# Shaping a minibinder against D-alanyl-D-alanine dipeptidase

The binder covers a patch of D-alanyl-D-alanine dipeptidase where two neighbouring phenylalanines sit among loops, strands and charged side chains. It has 63 residues and meets this surface mainly through its second and fourth helices. Every structure and binding effect described here is predicted by computation, not measured.

Target sequence: MKIISDERLLKVPIKDNGEKLVDIKKYCPKVIVRPGAYIKKEGEKYFFKAAFVREGVAKRILVAQDLLPEGYKIILRCGYRPLSLQKKRYLWMYNKLKKKNSDWSKNKLAEETSKCVAPPDIVPPHSTGGAIDISILGANERQLDMGTRLGEFNEKTYTKSKMISSVATNNRSLLIKAMAKAGFVNYPTEWWHWSYGDRYWAAVKKKRYSIYNGL

Starting binder, the initial running best: SLEERVEEIKEKLREAAKTLTEHRLYDLFESYLEALKEEFPDELDDMEKMSIIAYRIYKEFFA

Backbone model:
Amino acid sequence: MKIISDERLLKVPIKDNGEKLVDIKKYCPKVIVRPGAYIKKEGEKYFFKAAFVREGVAKRILVAQDLLPEGYKIILRCGYRPLSLQKKRYLWMYNKLKKKNSDWSKNKLAEETSKCVAPPDIVPPHSTGGAIDISILGANERQLDMGTRLGEFNEKTYTKSKMISSVATNNRSLLIKAMAKAGFVNYPTEWWHWSYGDRYWAAVKKKRYSIYNGL
Amino acid sequence: SLEERVEEIKEKLREAAKTLTEHRLYDLFESYLEALKEEFPDELDDMEKMSIIAYRIYKEFFA
């Protein structure tokens, strides 16, 4: 899978199409919202915003949901993320890497941080309402084994990782098939991260413009 | 009194957690939040206030 640099993404022009954020729980009642367990105290006031996505994203989530086997449900872990919360996540990761790698330059730290958390000075995908972090609830009402927890930062989180079990590989394939057919594109380093309408989607689909700006 | 209701909800969720799956417990949690908003409309009159309360309950059971 191709990893597109932040520099290339910044070159994608934006023509926001005016779609509003909608509450996915009202738009698609089968979808389960479980905001990420990693939300820090500073982000607690944004708890309910995780359920919000652009209208075009909501429509495509409904399509993906209908493509899953009977009894399976999409779990939305994060939709819209306010820019202020994204900035806090970026700084947290930057400082974590700085402590582990005291000999790295500022440029190296910024580069490595950006592989994990989109910088706030670009238009972060989640801050457009176009990107979502998701998993799947199985028919037994338990989350499918995806090989890692959502939000880890390691080689096993790569969507096509060969370091995970065959069960997890098959479960990821189920997710990939439904989401791709619904019109989303995946971030190759994060099996849970799917885009529509943002700069990453536009770059992968070779669109002239993204259709969702930062909110 | 809002603080007392929040603690009461936590107690009810702790008891329910003994028998409910995580998915069903989350449904119950959401129903308690809607009731709380209706009971204290002036104190919970914006999304930020509701989010803070929701997260403090949520993190005990789903974090």
């Amino acid at each position: 899978m191709k990893i597109i640099s932040d520099e290339r993404l910044l070159k994608v022009p934006i023509k926001d199409n005016g779609e509003k954020l909608v509450d996915i729980k009202k738009y698609c009642p089968k979808v389960i919202v479980r905001p990420g367990a990693y939300i820090k105290k500073e982000g607690e006031k944004y708890f309910f915003k995780a359920a919000f996505v652009r209208e075009g994203v909501a429509k495509r989530i409904l399509v993906a949901q209908d493509l899953l086997p009977e009894g399976y449900k999409i779990i939305l872990r994060c939709g819209y993320r306010p820019l202020s919360l994204q900035k806090k996540r970026y700084l947290w990761m930057y400082n974590k890497l700085k402590k582990k790698n005291s000999d790295w330059s500022k440029n190296k730290l910024a580069e490595e941080t950006s592989k994990c958390v989109a910088p706030p000075d670009i238009v972060p995908p989640h801050s457009t309402g176009g990107a979502i972090d998701i998993s799947i609830l199985g028919a037994n009402e338990r989350q499918l084994d995806m090989g890692t927890r959502l939000g880890e930062f390691n080689e096993k989180t790569y969507t096509k990782s060969k370091m995970i079990s065959s069960v997890a590989t098959n479960n990821r394939s189920l997710l990939i098939k439904a989401m791709a057919k619904a019109g989303f594109v995946n971030y190759p380093t994060e099996w849970w991260h799917w885009s529509y309408g943002d700069r990453y989607w536009a770059a992968v689909k070779k669109k002239r413009y993204s259709i969702y700006n930062g909110l | 009194s809002l603080e007392e209701r929040v603690e009461e909800i936590k107690e009810k969720l702790r008891e329910a957690a003994k028998t409910l799956t995580e998915h069903r417990l989350y449904d119950l949690f959401e129903s308690y939040l809607e009731a709380l908003k209706e009971e204290f409309p002036d104190e919970l009159d914006d999304m930020e206030k509701m989010s803070i309360i929701a997260y403090r309950i949520y993190k005990e059971f789903f974090a």

## The phenylalanine patch and its surroundings

Q: Binder A54, in helix 4, rests against target F47 and F48. What does A to S at position 54 do?

A: The mutation is predicted to be tolerated, but is not kept. Serine touches both rings too, probably because it is nearly as small as alanine.

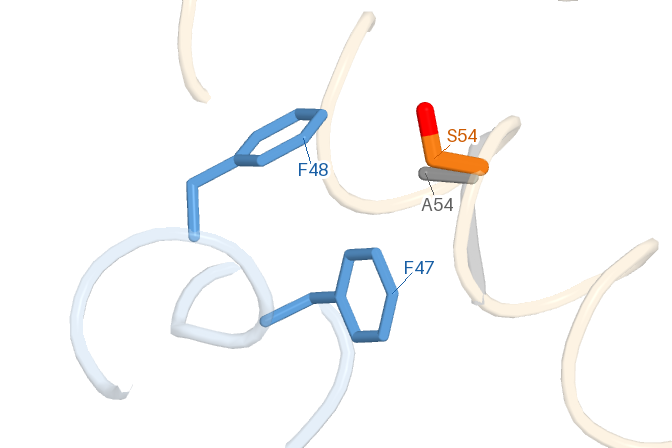
A to S at position 54, with the old side chain gray, the new one orange, and target F47 and F48 blue. The close-ups each come from a single predicted structure, whose polar contacts are dashed; the text follows the consensus of the predictions, so the two can differ.

Q: What about I to A at position 52, where helix 4 lies against target E44 and K45?

A: Predicted affinity decreases. The variant has no reliable placement on the target, suggesting that isoleucine's bulk usefully covers these residues.

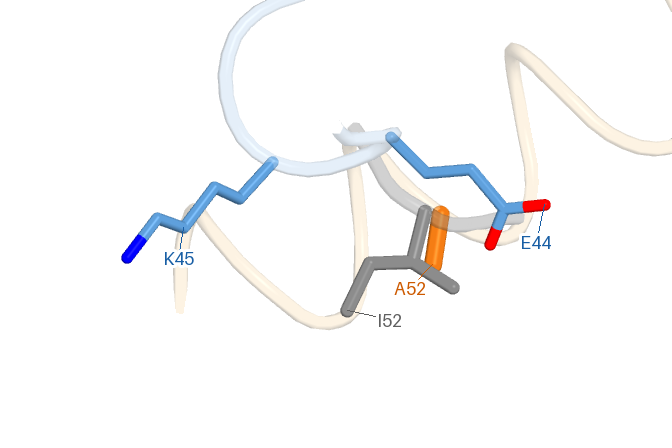
I to A at position 52, beside target E44 and K45.

Q: In helix 2, binder H23 touches target I32, L137 and E141. How does H to E at position 23 fare?

A: Predicted affinity is about unchanged, and histidine stays. Glutamate forms a salt bridge with target K73 but sits near the negative target E141, so attraction and repulsion may cancel.

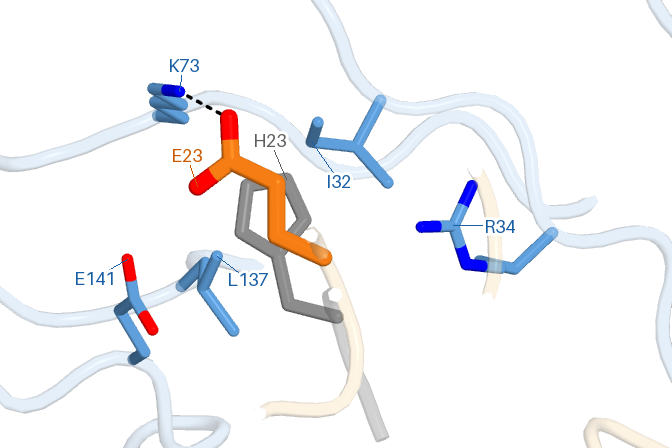
H to E at position 23, with target I32, K73, L137 and E141.

Q: Binder L33, also in helix 2, contacts target F48. What follows from L to M at position 33?

A: The modelled interface holds level, and the running best stands. Methionine makes no lasting target contact, so the leucine contact seems dispensable.

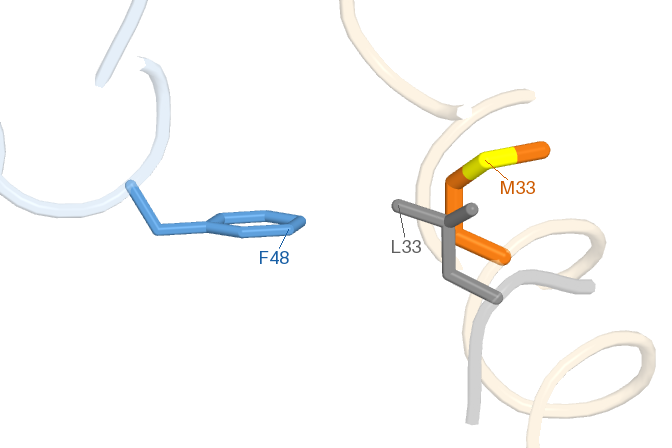
L to M at position 33, near target F48.

Q: One variant combines F to N at position 29, R to E at position 56 and Y to W at position 58. Binder F29 (helix 2) touches target F47, while in helix 4, R56 pairs with target E44 and Y58 contacts target P35 and F47. What happens?

A: The combination is predicted to be damaging, and no dependable binding arrangement emerges. Repulsion from target E44 is plausible, but no single mutation can be blamed.

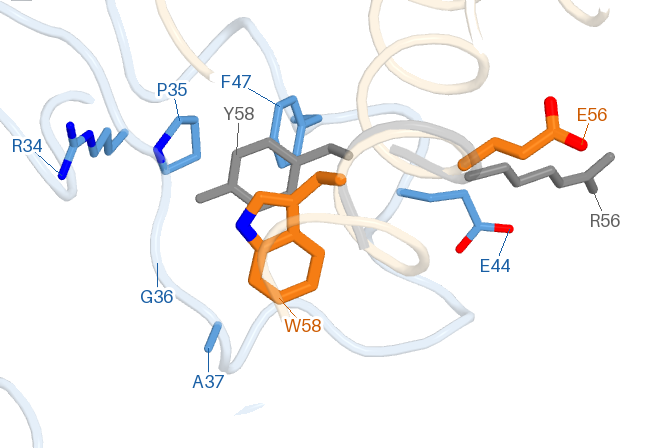
Y to W at position 58 and R to E at position 56, with target P35, E44 and F47.

Q: Returning to the binder alanine against target F47 and F48, what does A to Q at position 54 do?

A: The modelled interface deteriorates, leaving the binder's position uncertain. Since serine is tolerated here, glutamine is probably too large.

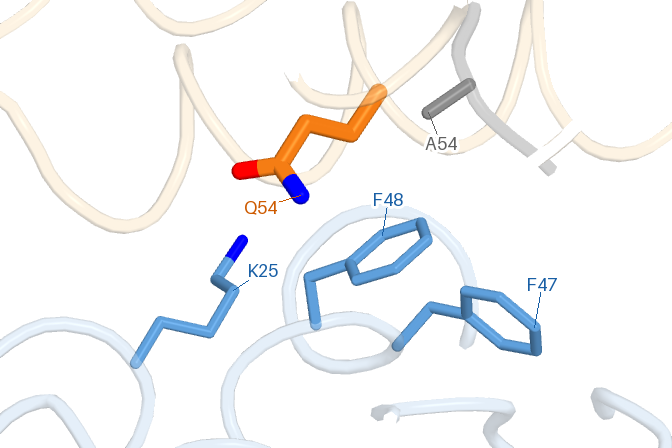
A to Q at position 54, with target K25, F47 and F48.

## The target's loops and backbone

Q: Binder F29 touches target F47, binder R56 pairs with target E44, and S51 in helix 4 hydrogen-bonds to the backbone of target K45 and F48. What comes of combining F to L at position 29, S to T at position 51 and R to I at position 56?

A: Predicted affinity decreases, with no convincing bound structure. Losing the salt bridge or disturbing the hydrogen bonds could contribute, though this variant cannot separate the causes.

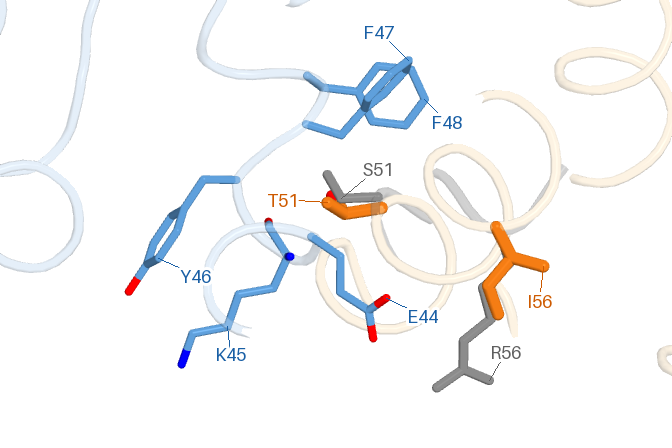
S to T at position 51 and R to I at position 56, laid onto the earlier design's pose beside target E44 through F48.

Q: Binder H23 touches target I32, L137 and E141, binder Y58 contacts target P35 and F47, and K59 in helix 4 has no steady partner. What about H to F at position 23, Y to H at position 58 and K to P at position 59?

A: Together they are predicted to be damaging, and the binder cannot be placed reliably. Proline may disrupt the helix, but either other mutation could also be responsible.

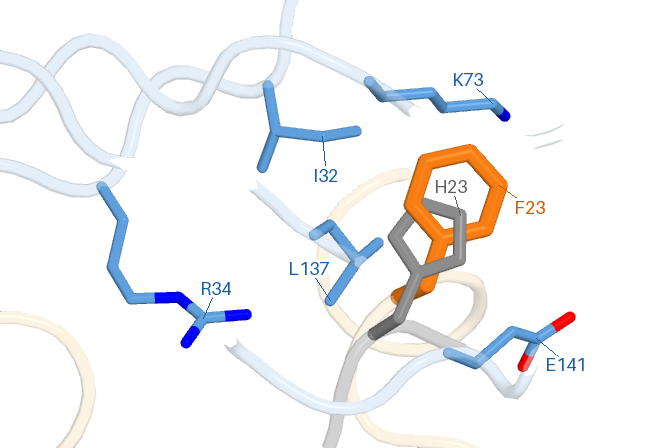
H to F at position 23, with target I32, L137 and E141.

Q: Binder E48, in helix 4, lies against target K45. How does E to M at position 48 fare?

A: The modelled interface deteriorates, and the docking becomes uncertain. Although glutamate shows no salt bridge here, its negative charge may complement the lysine.

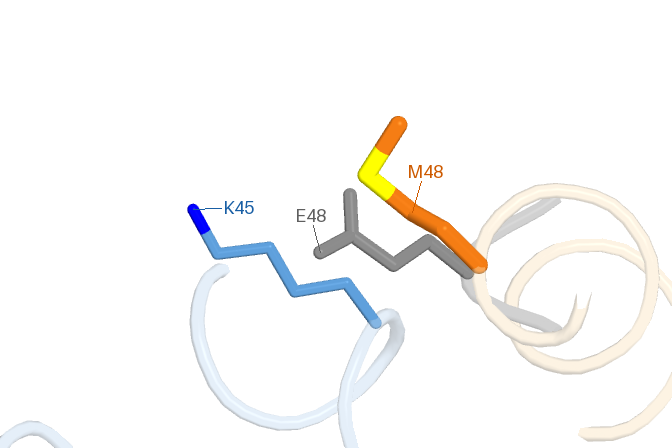
E to M at position 48, beside target K45.

Q: Binder Y55, in helix 4, touches target I39, E44 and F47 and hydrogen-bonds to that isoleucine's backbone. What does Y to A at position 55 do?

A: Predicted affinity increases greatly, and this variant becomes the running best. Alanine loses target I39 but still touches E44 and F47. Binder S51 gains hydrogen bonds to the backbone of target E44 and F47, while binder E22, F29 and L33 lose contacts. Removing the bulky ring may let helix 4 settle more snugly.

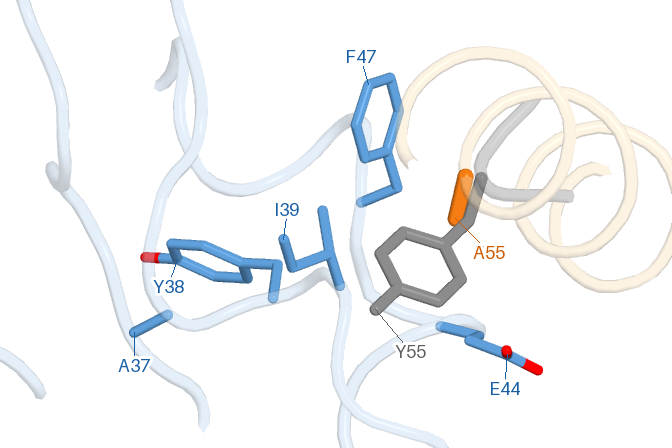
Y to A at position 55, with target I39, E44 and F47.

Q: On that background, what follows from E to D at position 48, the binder site against target K45?

A: This mutation is predicted to be tolerated, and the running best is unchanged. Aspartate keeps the contact. Set beside the methionine result, this suggests that charge matters more than length.

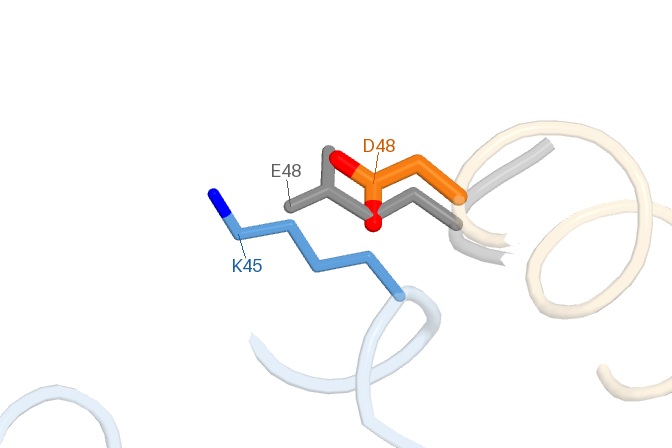
E to D at position 48, beside target K45.

## The edges and centre of the interface

Q: Binder H23 now touches target I32 and E141. What about H to I at position 23?

A: The modelled interface improves, and the mutation is carried forward. Isoleucine contacts target L137 and E141. Binder E22 regains its salt bridge with target R34, while binder T21 loses its hydrogen bond to target E141. A branched hydrocarbon may suit the target's leucine better than histidine does.

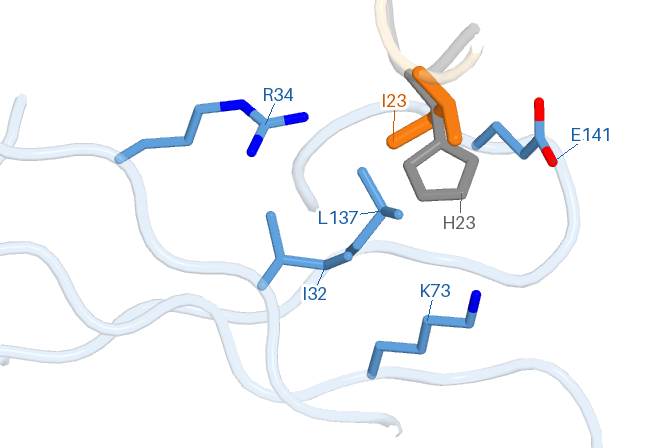
H to I at position 23, with target I32, R34, L137 and E141.

Q: In the running best, binder E48 touches target K45, binder K59 rests on target I39, and the binder's terminal A63 just grazes that isoleucine. What results from E to D at position 48, K to V at position 59 and A to L at position 63?

A: The set is predicted to be advantageous, and all three join the running best. Aspartate keeps target K45, valine meets target K40, and leucine reaches target G36. Binder F29 also regains target F47. Aspartate alone was neutral earlier, so nonpolar packing against the target loop is a likely explanation, though neither valine nor leucine is tested alone.

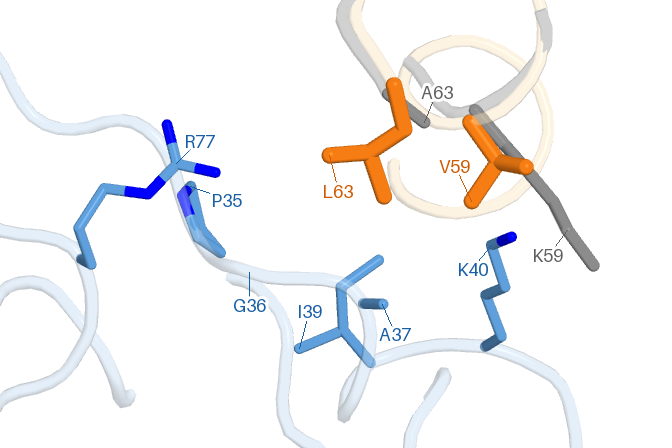
A to L at position 63 and K to V at position 59, with target G36, I39 and K40.

Q: Binder Y58 now lies against target R34, P35, I39 and F47, hydrogen-bonding to the proline's backbone. What does Y to E at position 58 do?

A: Predicted affinity decreases sharply, and no trustworthy complex emerges. Glutamate presumably cannot replace the ring's broad packing, and it brings charge to a largely nonpolar site.

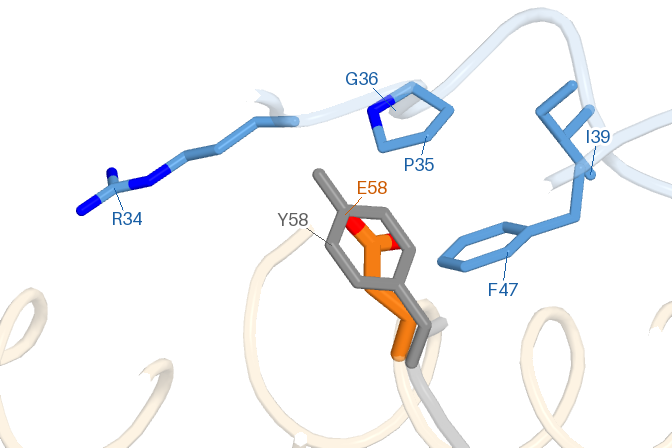
Y to E at position 58, with target R34, P35, I39 and F47.

Q: Binder S51 hydrogen-bonds to the backbone of target E44, K45 and F47. How does S to T at position 51 fare alone?

A: The modelled interface deteriorates, so serine stays. Threonine touches target K45, F47 and F48 without those hydrogen bonds, and binder D48 and M50 lose contacts. Its extra methyl group probably keeps the hydroxyl from fitting against the backbone.

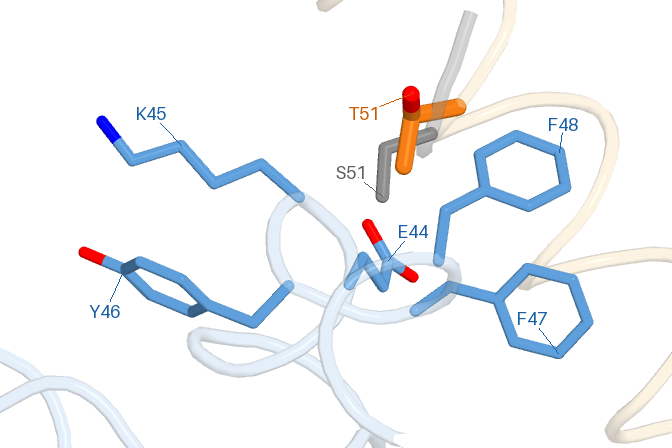
S to T at position 51, beside target E44 through F48.

## The whole interface

The best design overall carries I23, D48, A55, V59 and L63, and its modelled interface is confidently placed and greatly improved over the start.

Final binder: SLEERVEEIKEKLREAAKTLTEIRLYDLFESYLEALKEEFPDELDDMDKMSIIAARIYVEFFL

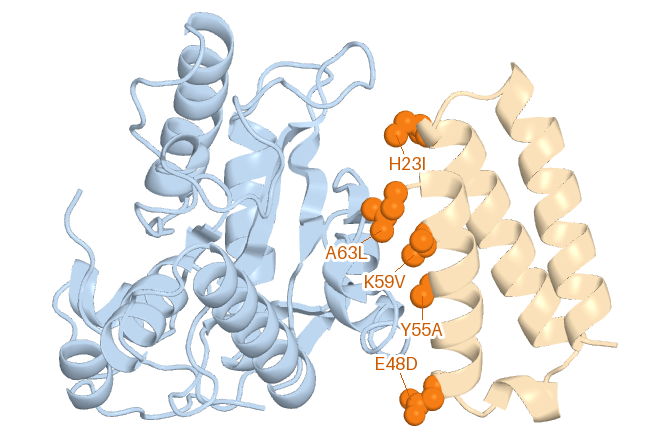
The final complex, with the target pale blue, the binder pale orange and side chains that differ from the start as orange spheres.

The predictions favor an interface carried by binder helix 4: serine at 51 to bond with the target backbone, small residues at 54 and 55 against the phenylalanine patch, isoleucine at 52 over target E44 and K45, and tyrosine at 58 against target P35 and F47. Around this core, they favor an acidic residue at binder position 48 and isoleucine at 23. Nonpolar residues at binder positions 59 and 63, and arginine at 56 facing target E44, also appear suitable, though that evidence comes from combined mutations.

In the binder, the predictions argue against bulk at 54 or 55, branching at 51, shrinking 52 to alanine, trading the acid at 48 for methionine, and especially replacing the ring at 58 with glutamate.